# Mutating a minibinder against a Dermabacteraceae acetyltransferase

The target is an acetyltransferase from Dermabacteraceae.

Target sequence: MAQIVRAHDEHWAQVREIRLRSLSTDPQAFGATWETESTYDEARWRELLTEAAWFLALEDGTPVGVVASRHEADSPEDERELQGMWVAPENRKTGLAQRLTDAVLDWAREDGASTVALYVSPASKPAIALWESLGFTDTGERWQVDDEDPSTTWPKFARPL

Starting binder: MIELRLPRKGSSTAEFELDGRRFTILAPRGLSERRPRVQRDAVDEDGDEWTARLKLLEREGDDRALAEVEAERQ

Computed backbone of the complex, before any changes:
Amino acid sequence: MAQIVRAHDEHWAQVREIRLRSLSTDPQAFGATWETESTYDEARWRELLTEAAWFLALEDGTPVGVVASRHEADSPEDERELQGMWVAPENRKTGLAQRLTDAVLDWAREDGASTVALYVSPASKPAIALWESLGFTDTGERWQVDDEDPSTTWPKFARPL
Amino acid sequence: MIELRLPRKGSSTAEFELDGRRFTILAPRGLSERRPRVQRDAVDEDGDEWTARLKLLEREGDDRALAEVEAERQ
Repeated sequence: MAQIVRAHDEHWAQVREIRLRSLSTDPQAFGATWETESTYDEARWRELLTEAAWFLALEDGTPVGVVASRHEADSPEDERELQGMWVAPENRKTGLAQRLTDAVLDWAREDGASTVALYVSPASKPAIALWESLGFTDTGERWQVDDEDPSTTWPKFARPL
Repeated sequence: MIELRLPRKGSSTAEFELDGRRFTILAPRGLSERRPRVQRDAVDEDGDEWTARLKLLEREGDDRALAEVEAERQ
């Protein structure tokens, strides 16, 4: 049975491990790349844990799910962005994504936000369906993820708290 | 194309003229070095729906951005 925990800087190695695994396993699901993040050293991973709220799903100490949330400087002051959601394939359809999302929503409420938003690849119909089932709706805003490829345009979804 | 100063935050609109047609961008925020290319809904003076494609040219403090703007009819 996985436990959802708030990650602190001492969890940096666990966060690094599952984050890199997510980027290598499902690269199309993220704007970031394994190539870039695999070059980060320990100090950078510890810094990332101070820049956002990170949550892990741990199964006997092994990360099987991860998500982060933060205020982005280019977004409204009362909005928090959910980023980097990933559940290991063998742990899918067990409700972990909903539990990780709930941890973000609880954190965002305590942080004073009124809205949580995210970007999702339009190619991932299961992810879009998941977000819709959790109360997120398409805002009409879009982000071109790859500066050299206009077809890599991702919708922004949001929900109230 | 045209260069336009846009708000980076808030819910303001922005107006511009391109090829003799006037547009209003609905919520032009969110342009930054992290997301230098975004799309936003826009409407023209006739009420037709367009997509505004925004490319960051220069950040102007915390509140504004200079951007290149293109429009494509939806």

Every structure and binding outcome here comes from computation, and none has been measured.

## Q39V and R53Y

With Q39V and R53Y, predicted association deteriorates sharply from the starting design, our first reference. Binder Q39 pairs its backbone with target R142 and rests against R142 and T153, while binder R53 has no steady contact. The mutant cannot be placed reliably on the target, and neither mutation can be blamed alone.

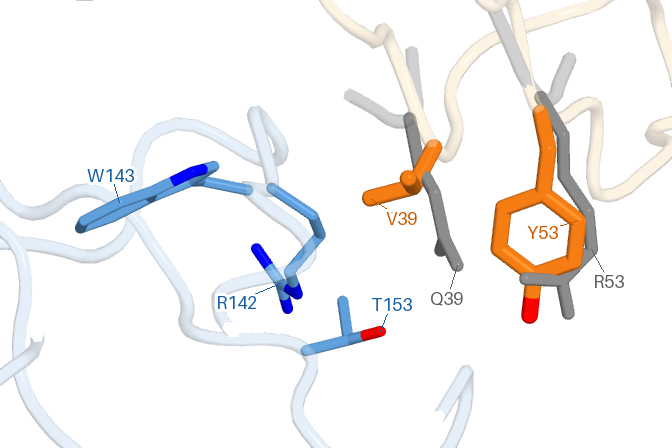
Q39V and R53Y overlaid on the reference pose near target R142, W143 and T153, with old side chains gray, new ones orange and target residues blue. The close-ups each come from a single predicted structure, whose polar contacts are dashed; some don't hold up in repeat predictions, and the text doesn't count them.

## R35N and R40Y

The affinity predicted for R35N with R40Y trails the reference by a wide margin. Binder R35 forms a salt bridge with target E81 and lies against Y119 and W143; binder R40 bridges to target E141. No convincing complex emerges, plausibly because both mutations remove positive charge facing acidic residues.

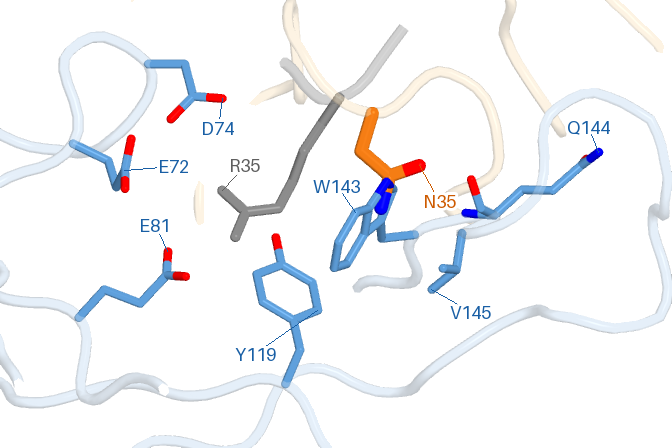
R35N overlaid on the reference pose, near target E81, Y119 and W143.

## G30L and R34S

The binder with G30L and R34S is expected to bind far less avidly than the reference. Its loop residue G30 only grazes target D74, but its R34 forms a salt bridge with target E72. Serine cannot replace that charge, and leucine may restrict the loop, though there is no dependable pose to check either idea.

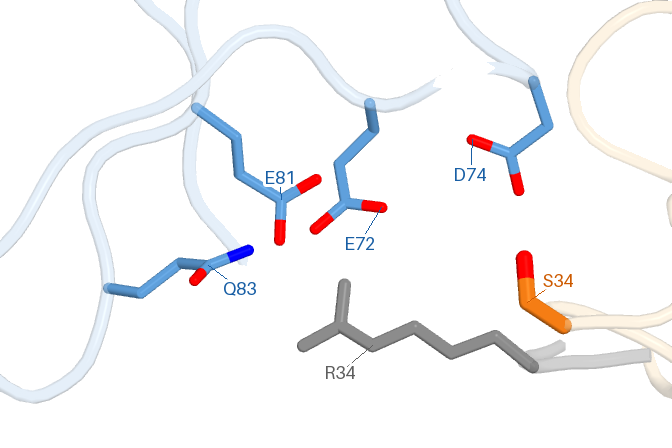
R34S overlaid on the reference pose, with target E72, D74, E81 and Q83.

## Q39I and D41Y

Introducing Q39I and D41Y greatly lowers predicted affinity. Both sit on the binder strand that pairs with the target, where Q39 bonds to the backbone of target R142 and D41 brushes target G140. The mutant's placement is uncertain, and the old contacts do not explain the loss.

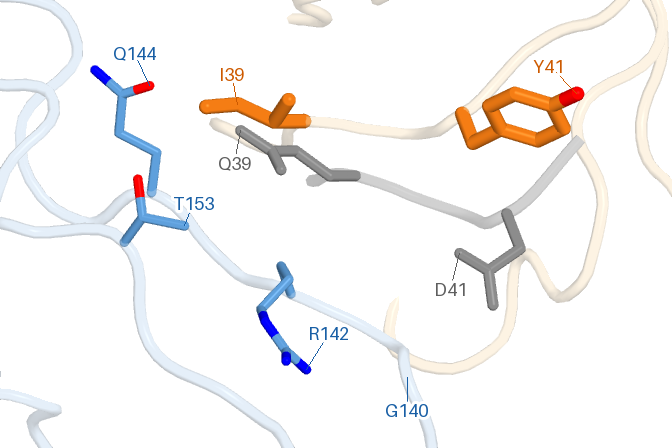
Q39I and D41Y beside target G140, R142, Q144 and T153.

## R40M and V43E

Predicted affinity after R40M and V43E is much improved. Binder R40 has a salt bridge to target E141 and a hydrogen bond to the R142 backbone, whereas M40 simply leans on E141. Binder position 43 has no steady contact before or after.

The pose also shifts. Binder R8 gains backbone pairing and a salt bridge with target E77, and binder K9 settles against the same glutamate. Binder R29 leaves the like charge of target K156 but gives up its bridge to E141, and binder S32 loses its hydrogen bond to target D74. The gain may come from this new seating, though neither mutation is isolated. Both carry forward in the new reference.

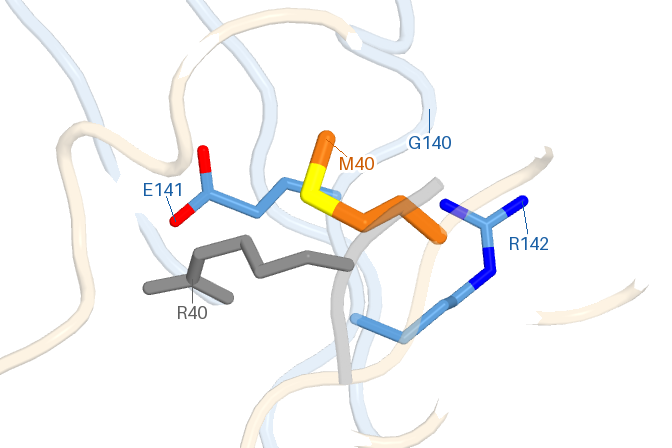
R40M beside target G140, E141 and R142.

## Q39W and R53Y

With Q39W and R53Y, modelled association weakens. Binder W39 keeps the backbone pairing with target R142 and the hydrogen bond to Q144, but lies against P150 instead of bonding to its backbone. Binder Y53 loses arginine's light touch on that proline. Farther away, binder R8 swaps target E77 for the D74 backbone, which may cost more than the added packing returns.

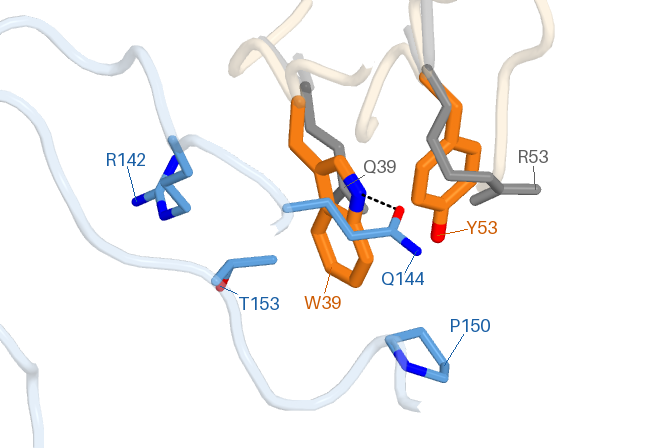
Q39W and R53Y with target R142, Q144, P150 and T153.

## K9A and V38L

The computed affinity with K9A and V38L falls short of the reference. Binder K9 lies against target E77 and D78, forming a salt bridge with E77; alanine touches only P76. Leucine at binder position 38 contacts target W143 in place of E141. Binder R8 and G10 also lose their bonds to target E77 and D78, suggesting a looser hold on this acidic loop.

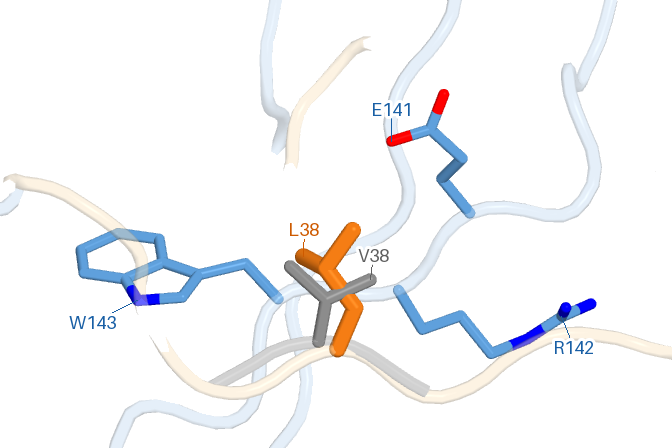
V38L beside target E141, R142 and W143.

## Q39D and M40Y

The mutant carrying Q39D and M40Y is predicted to bind much less avidly than the reference. Binder Q39 hydrogen-bonds to target Q144 and the P150 backbone, and binder M40 rests on target E141. No reliable pose results. An added acid near an acidic surface or a bulky ring on the pairing strand could be responsible.

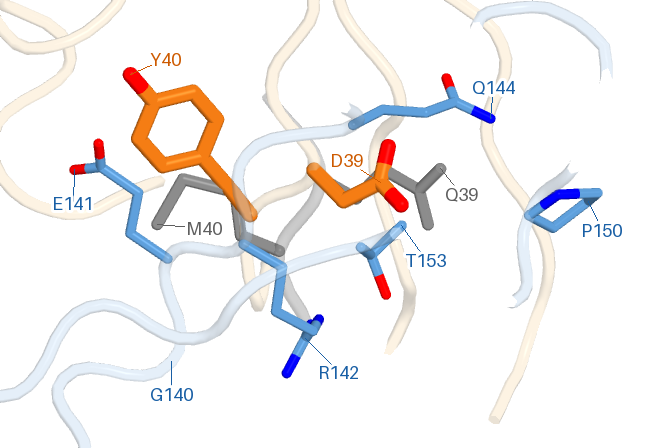
Q39D and M40Y with target E141, R142, Q144 and P150.

## L26Q and V38D

Putting L26Q and V38D into the binder sharply lowers computed affinity. Binder L26 hardly reaches target T139, while binder V38 sits against target E141. Aspartate there would face a like charge and is a poor strand former, which may explain why the mutant finds no clear binding position.

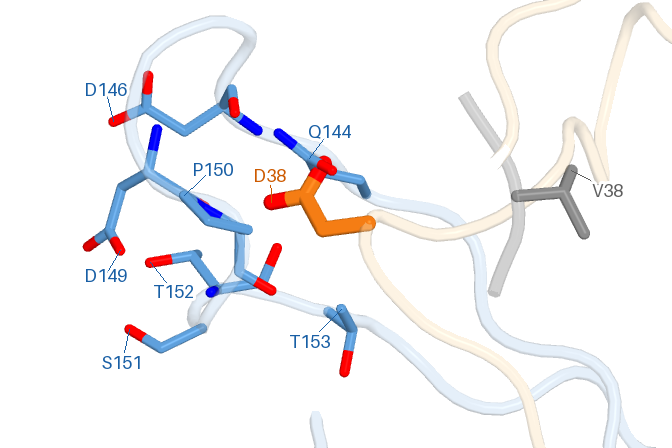
V38D overlaid on the reference pose, with target Q144, D146, D149 and T153 among the residues drawn.

## R8D and Q39F

Expected affinity after R8D and Q39F is greatly reduced. Aspartate at binder position 8 loses both the backbone pairing and the salt bridge with target E77, and neighboring binder K9 and G10 lose contacts too. Binder F39 stays paired with target R142 but trades glutamine's hydrogen bonds to Q144 and P150 for packing. Repulsion from the target's acidic loop is a plausible cause, though phenylalanine may contribute.

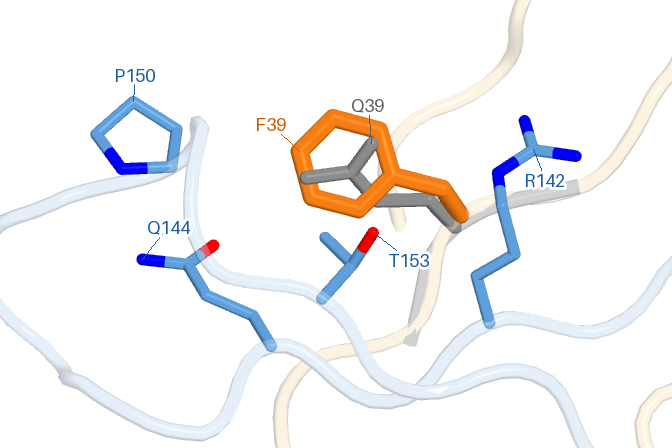
Q39F beside target R142, Q144, P150 and T153.

## L31A and R35N

With L31A and R35N, predicted association deteriorates severely. Binder L31 only skims target E141, whereas binder R35 engages target E81, Y119 and W143. The mutant has no trustworthy pose. R35N has now fared badly with different partners, making it the likelier cause.

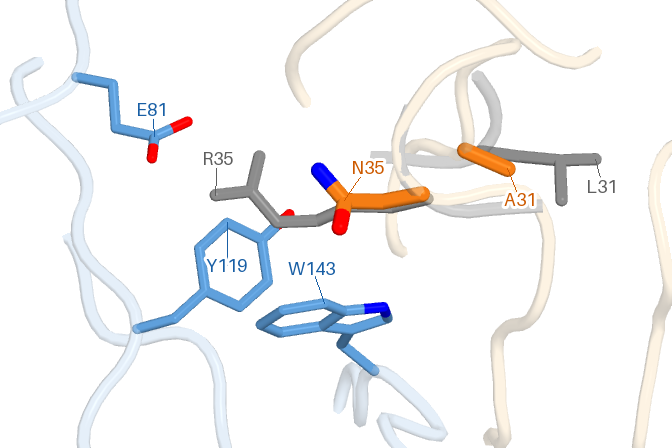
R35N and L31A overlaid on the reference pose, with target E81, Y119 and W143.

## R29Y and E33L

The modelled affinity with R29Y and E33L lags far behind the reference. Binder R29 forms salt bridges with target D78 and E79, which tyrosine cannot make. Binder E33 has a backbone hydrogen bond to target D74 but sits close to its like charge. Any relief from removing that acid seems outweighed, although the mutant's placement is too uncertain to say how.

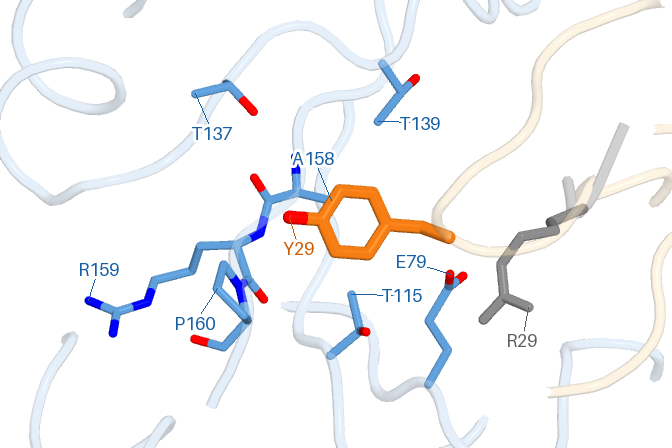
R29Y overlaid on the reference pose, with target E79, T139 and R159 among the residues drawn.

## R8E and R35E

The binder with R8E and R35E is expected to bind far less avidly than the reference. Its two arginines form salt bridges with target E77 and E81, respectively. Reversing both charges would turn attraction into repulsion at separate parts of the site, which probably explains why no credible complex forms.

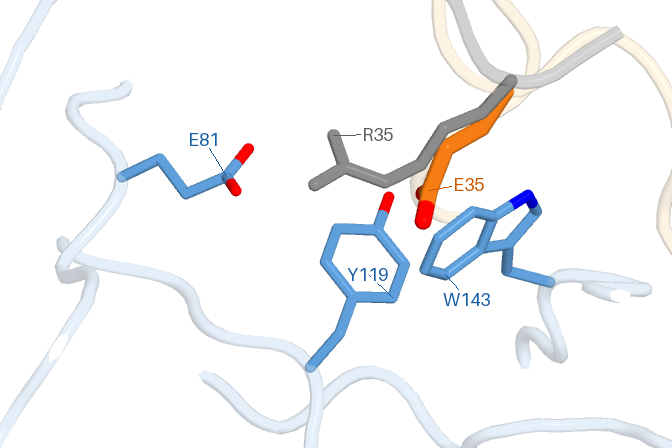
R35E overlaid on the reference pose, near target E81, Y119 and W143.

## R8A and G30D

Introducing R8A and G30D lowers predicted affinity. Binder D30 keeps glycine's backbone bond to target E141 and adds a salt bridge to K156 and a hydrogen bond to Y119, but sits near the like charges of E79 and E141. Binder A8 lets go of target E77, and binder K9 and G10 lose contacts with that loop. These costs appear to exceed the gains.

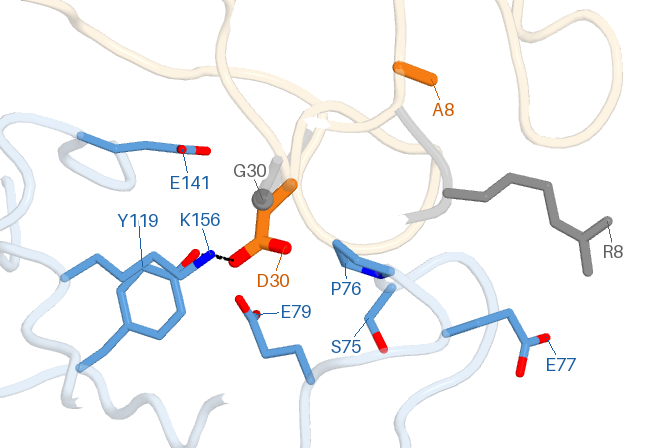
G30D and R8A with target E77, E79, Y119, E141 and K156.

## P28N and R59K

Computed affinity after P28N and R59K is much reduced. Binder position 28 only grazes target E141 either way. Binder R59 rests on target D74 and bonds to its backbone, whereas lysine makes a salt bridge with it. Elsewhere, binder K9 stops leaning on target E77, and binder R29 loses its backbone bond to target E141. Proline may help shape the binder loop, but the contacts do not fully explain so large a drop.

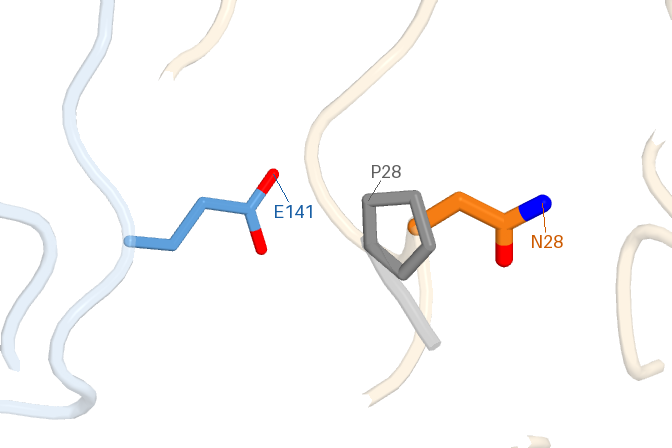
P28N beside target E141.

## R29Y and R59V

With R29Y and R59V, modelled association weakens. Binder Y29 keeps the contact with target P76 and the backbone bond to E141, but loses the salt bridges to D78 and E79. Binder V59 still touches target D74 without bonding to it, and binder R8 moves from target E77 to D74. Neutral side chains seem a poor exchange for arginines along this acidic stretch.

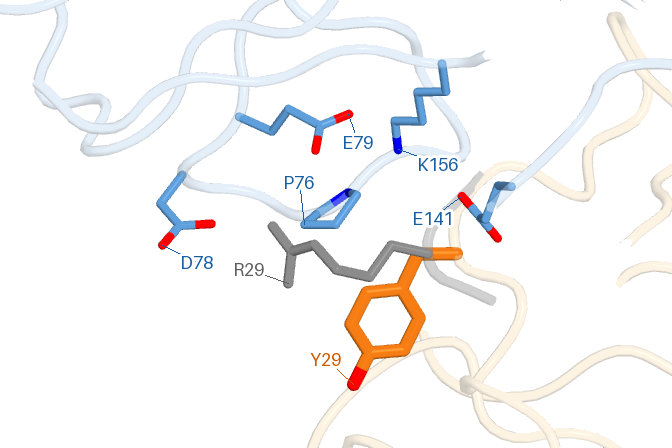
R29Y with target P76, D78, E79, E141 and K156.

## P7Q and R35N

The affinity predicted for P7Q with R35N falls far below the reference. Binder position 7 just brushes target P76 in both. Binder N35 hydrogen-bonds to target Y119 and touches W143, but has no salt bridge to E81. Binder R34 picks up that glutamate, apparently without making up the loss. This again suggests that position 35 needs arginine's charge and reach.

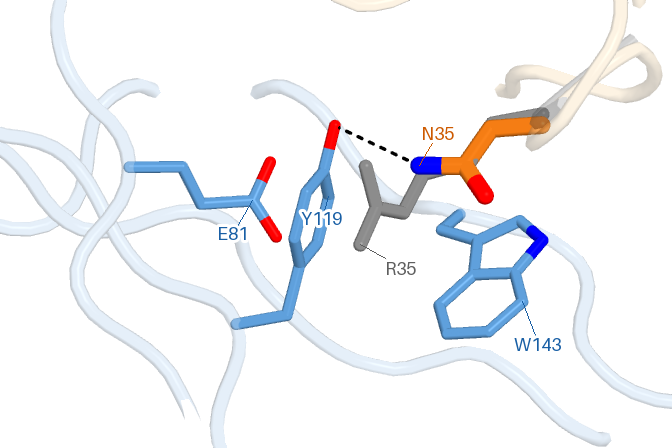
R35N beside target E81, Y119 and W143.

## V38L and Q39W

The mutant with V38L and Q39W is predicted to bind less avidly than the reference. Binder L38 again contacts target W143 instead of E141, and binder W39 again trades the bond to the target P150 backbone for packing. Contacts elsewhere hold, so the larger side chains may simply fit the paired strands less well.

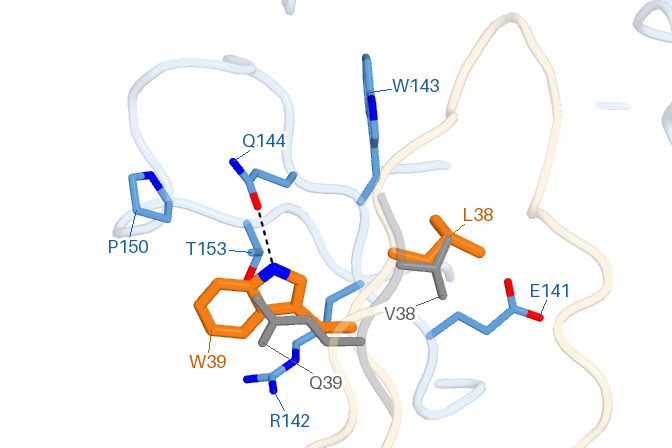
Q39W and V38L with target E141, R142, W143, Q144 and P150.

## I25M and Q39V

Introducing I25M and Q39V raises predicted affinity. Binder position 25 has no steady target contact before or after. Binder V39 keeps the backbone pairing with target R142 and lies against it, giving up the hydrogen bonds to Q144 and P150. Binder R53 now bonds to the target P150 backbone instead.

Valine favors strands and may leave room for that arginine. This would fit the poor result of Q39V with R53Y, although that mutant came from a different reference, and I25M may also contribute here. Both mutations carry forward.

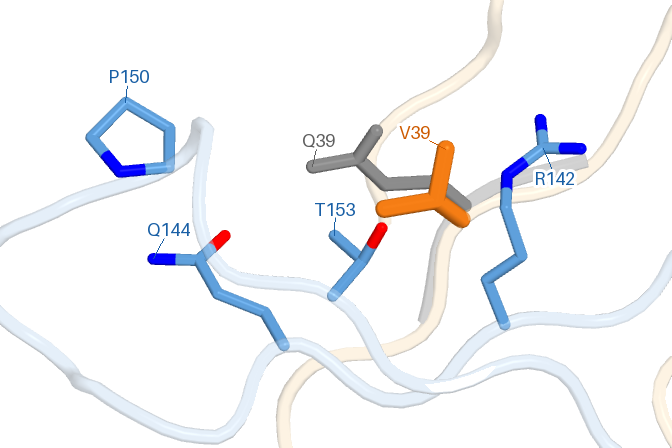
Q39V beside target R142, Q144, P150 and T153.

## The resulting binder

The best design carries I25M, Q39V, R40M and V43E. It is predicted to bind far better than the starting binder, and its interface is modelled with confidence.

Final binder: MIELRLPRKGSSTAEFELDGRRFTMLAPRGLSERRPRVVMDAEDEDGDEWTARLKLLEREGDDRALAEVEAERQ

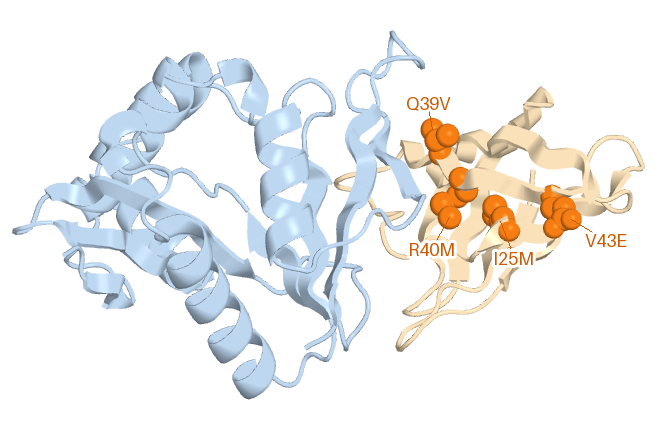
The whole final complex, with the target pale blue, the binder pale orange and the side chains that differ from the start as orange spheres.

## What this target wants

The predictions favor a binder strand whose residues 37 and 39 pair with the backbone of target Q144 and R142. In the best design, binder V38, V39 and M40 supply nonpolar packing, flanked by salt bridges from binder R37 to target D147 and from binder D41 to target R142.

Around that strand, they favor long, positive side chains facing the target's acids. Binder R35 reaches target E81 while lying against Y119 and W143. Binder R8 and K9 hold target E77 and D78, binder R29 bridges to target D78 and E79, and binder R34 to target E72. Binder R53 and R59 add bonds to the target backbone at P150 and D74.

The predictions disfavor removing or reversing these charges, loosening the hold on target E77, placing leucine or aspartate at binder position 38, and putting aromatic rings at positions 39 to 41. Because every mutation came with a partner, each of these single-position preferences remains an inference.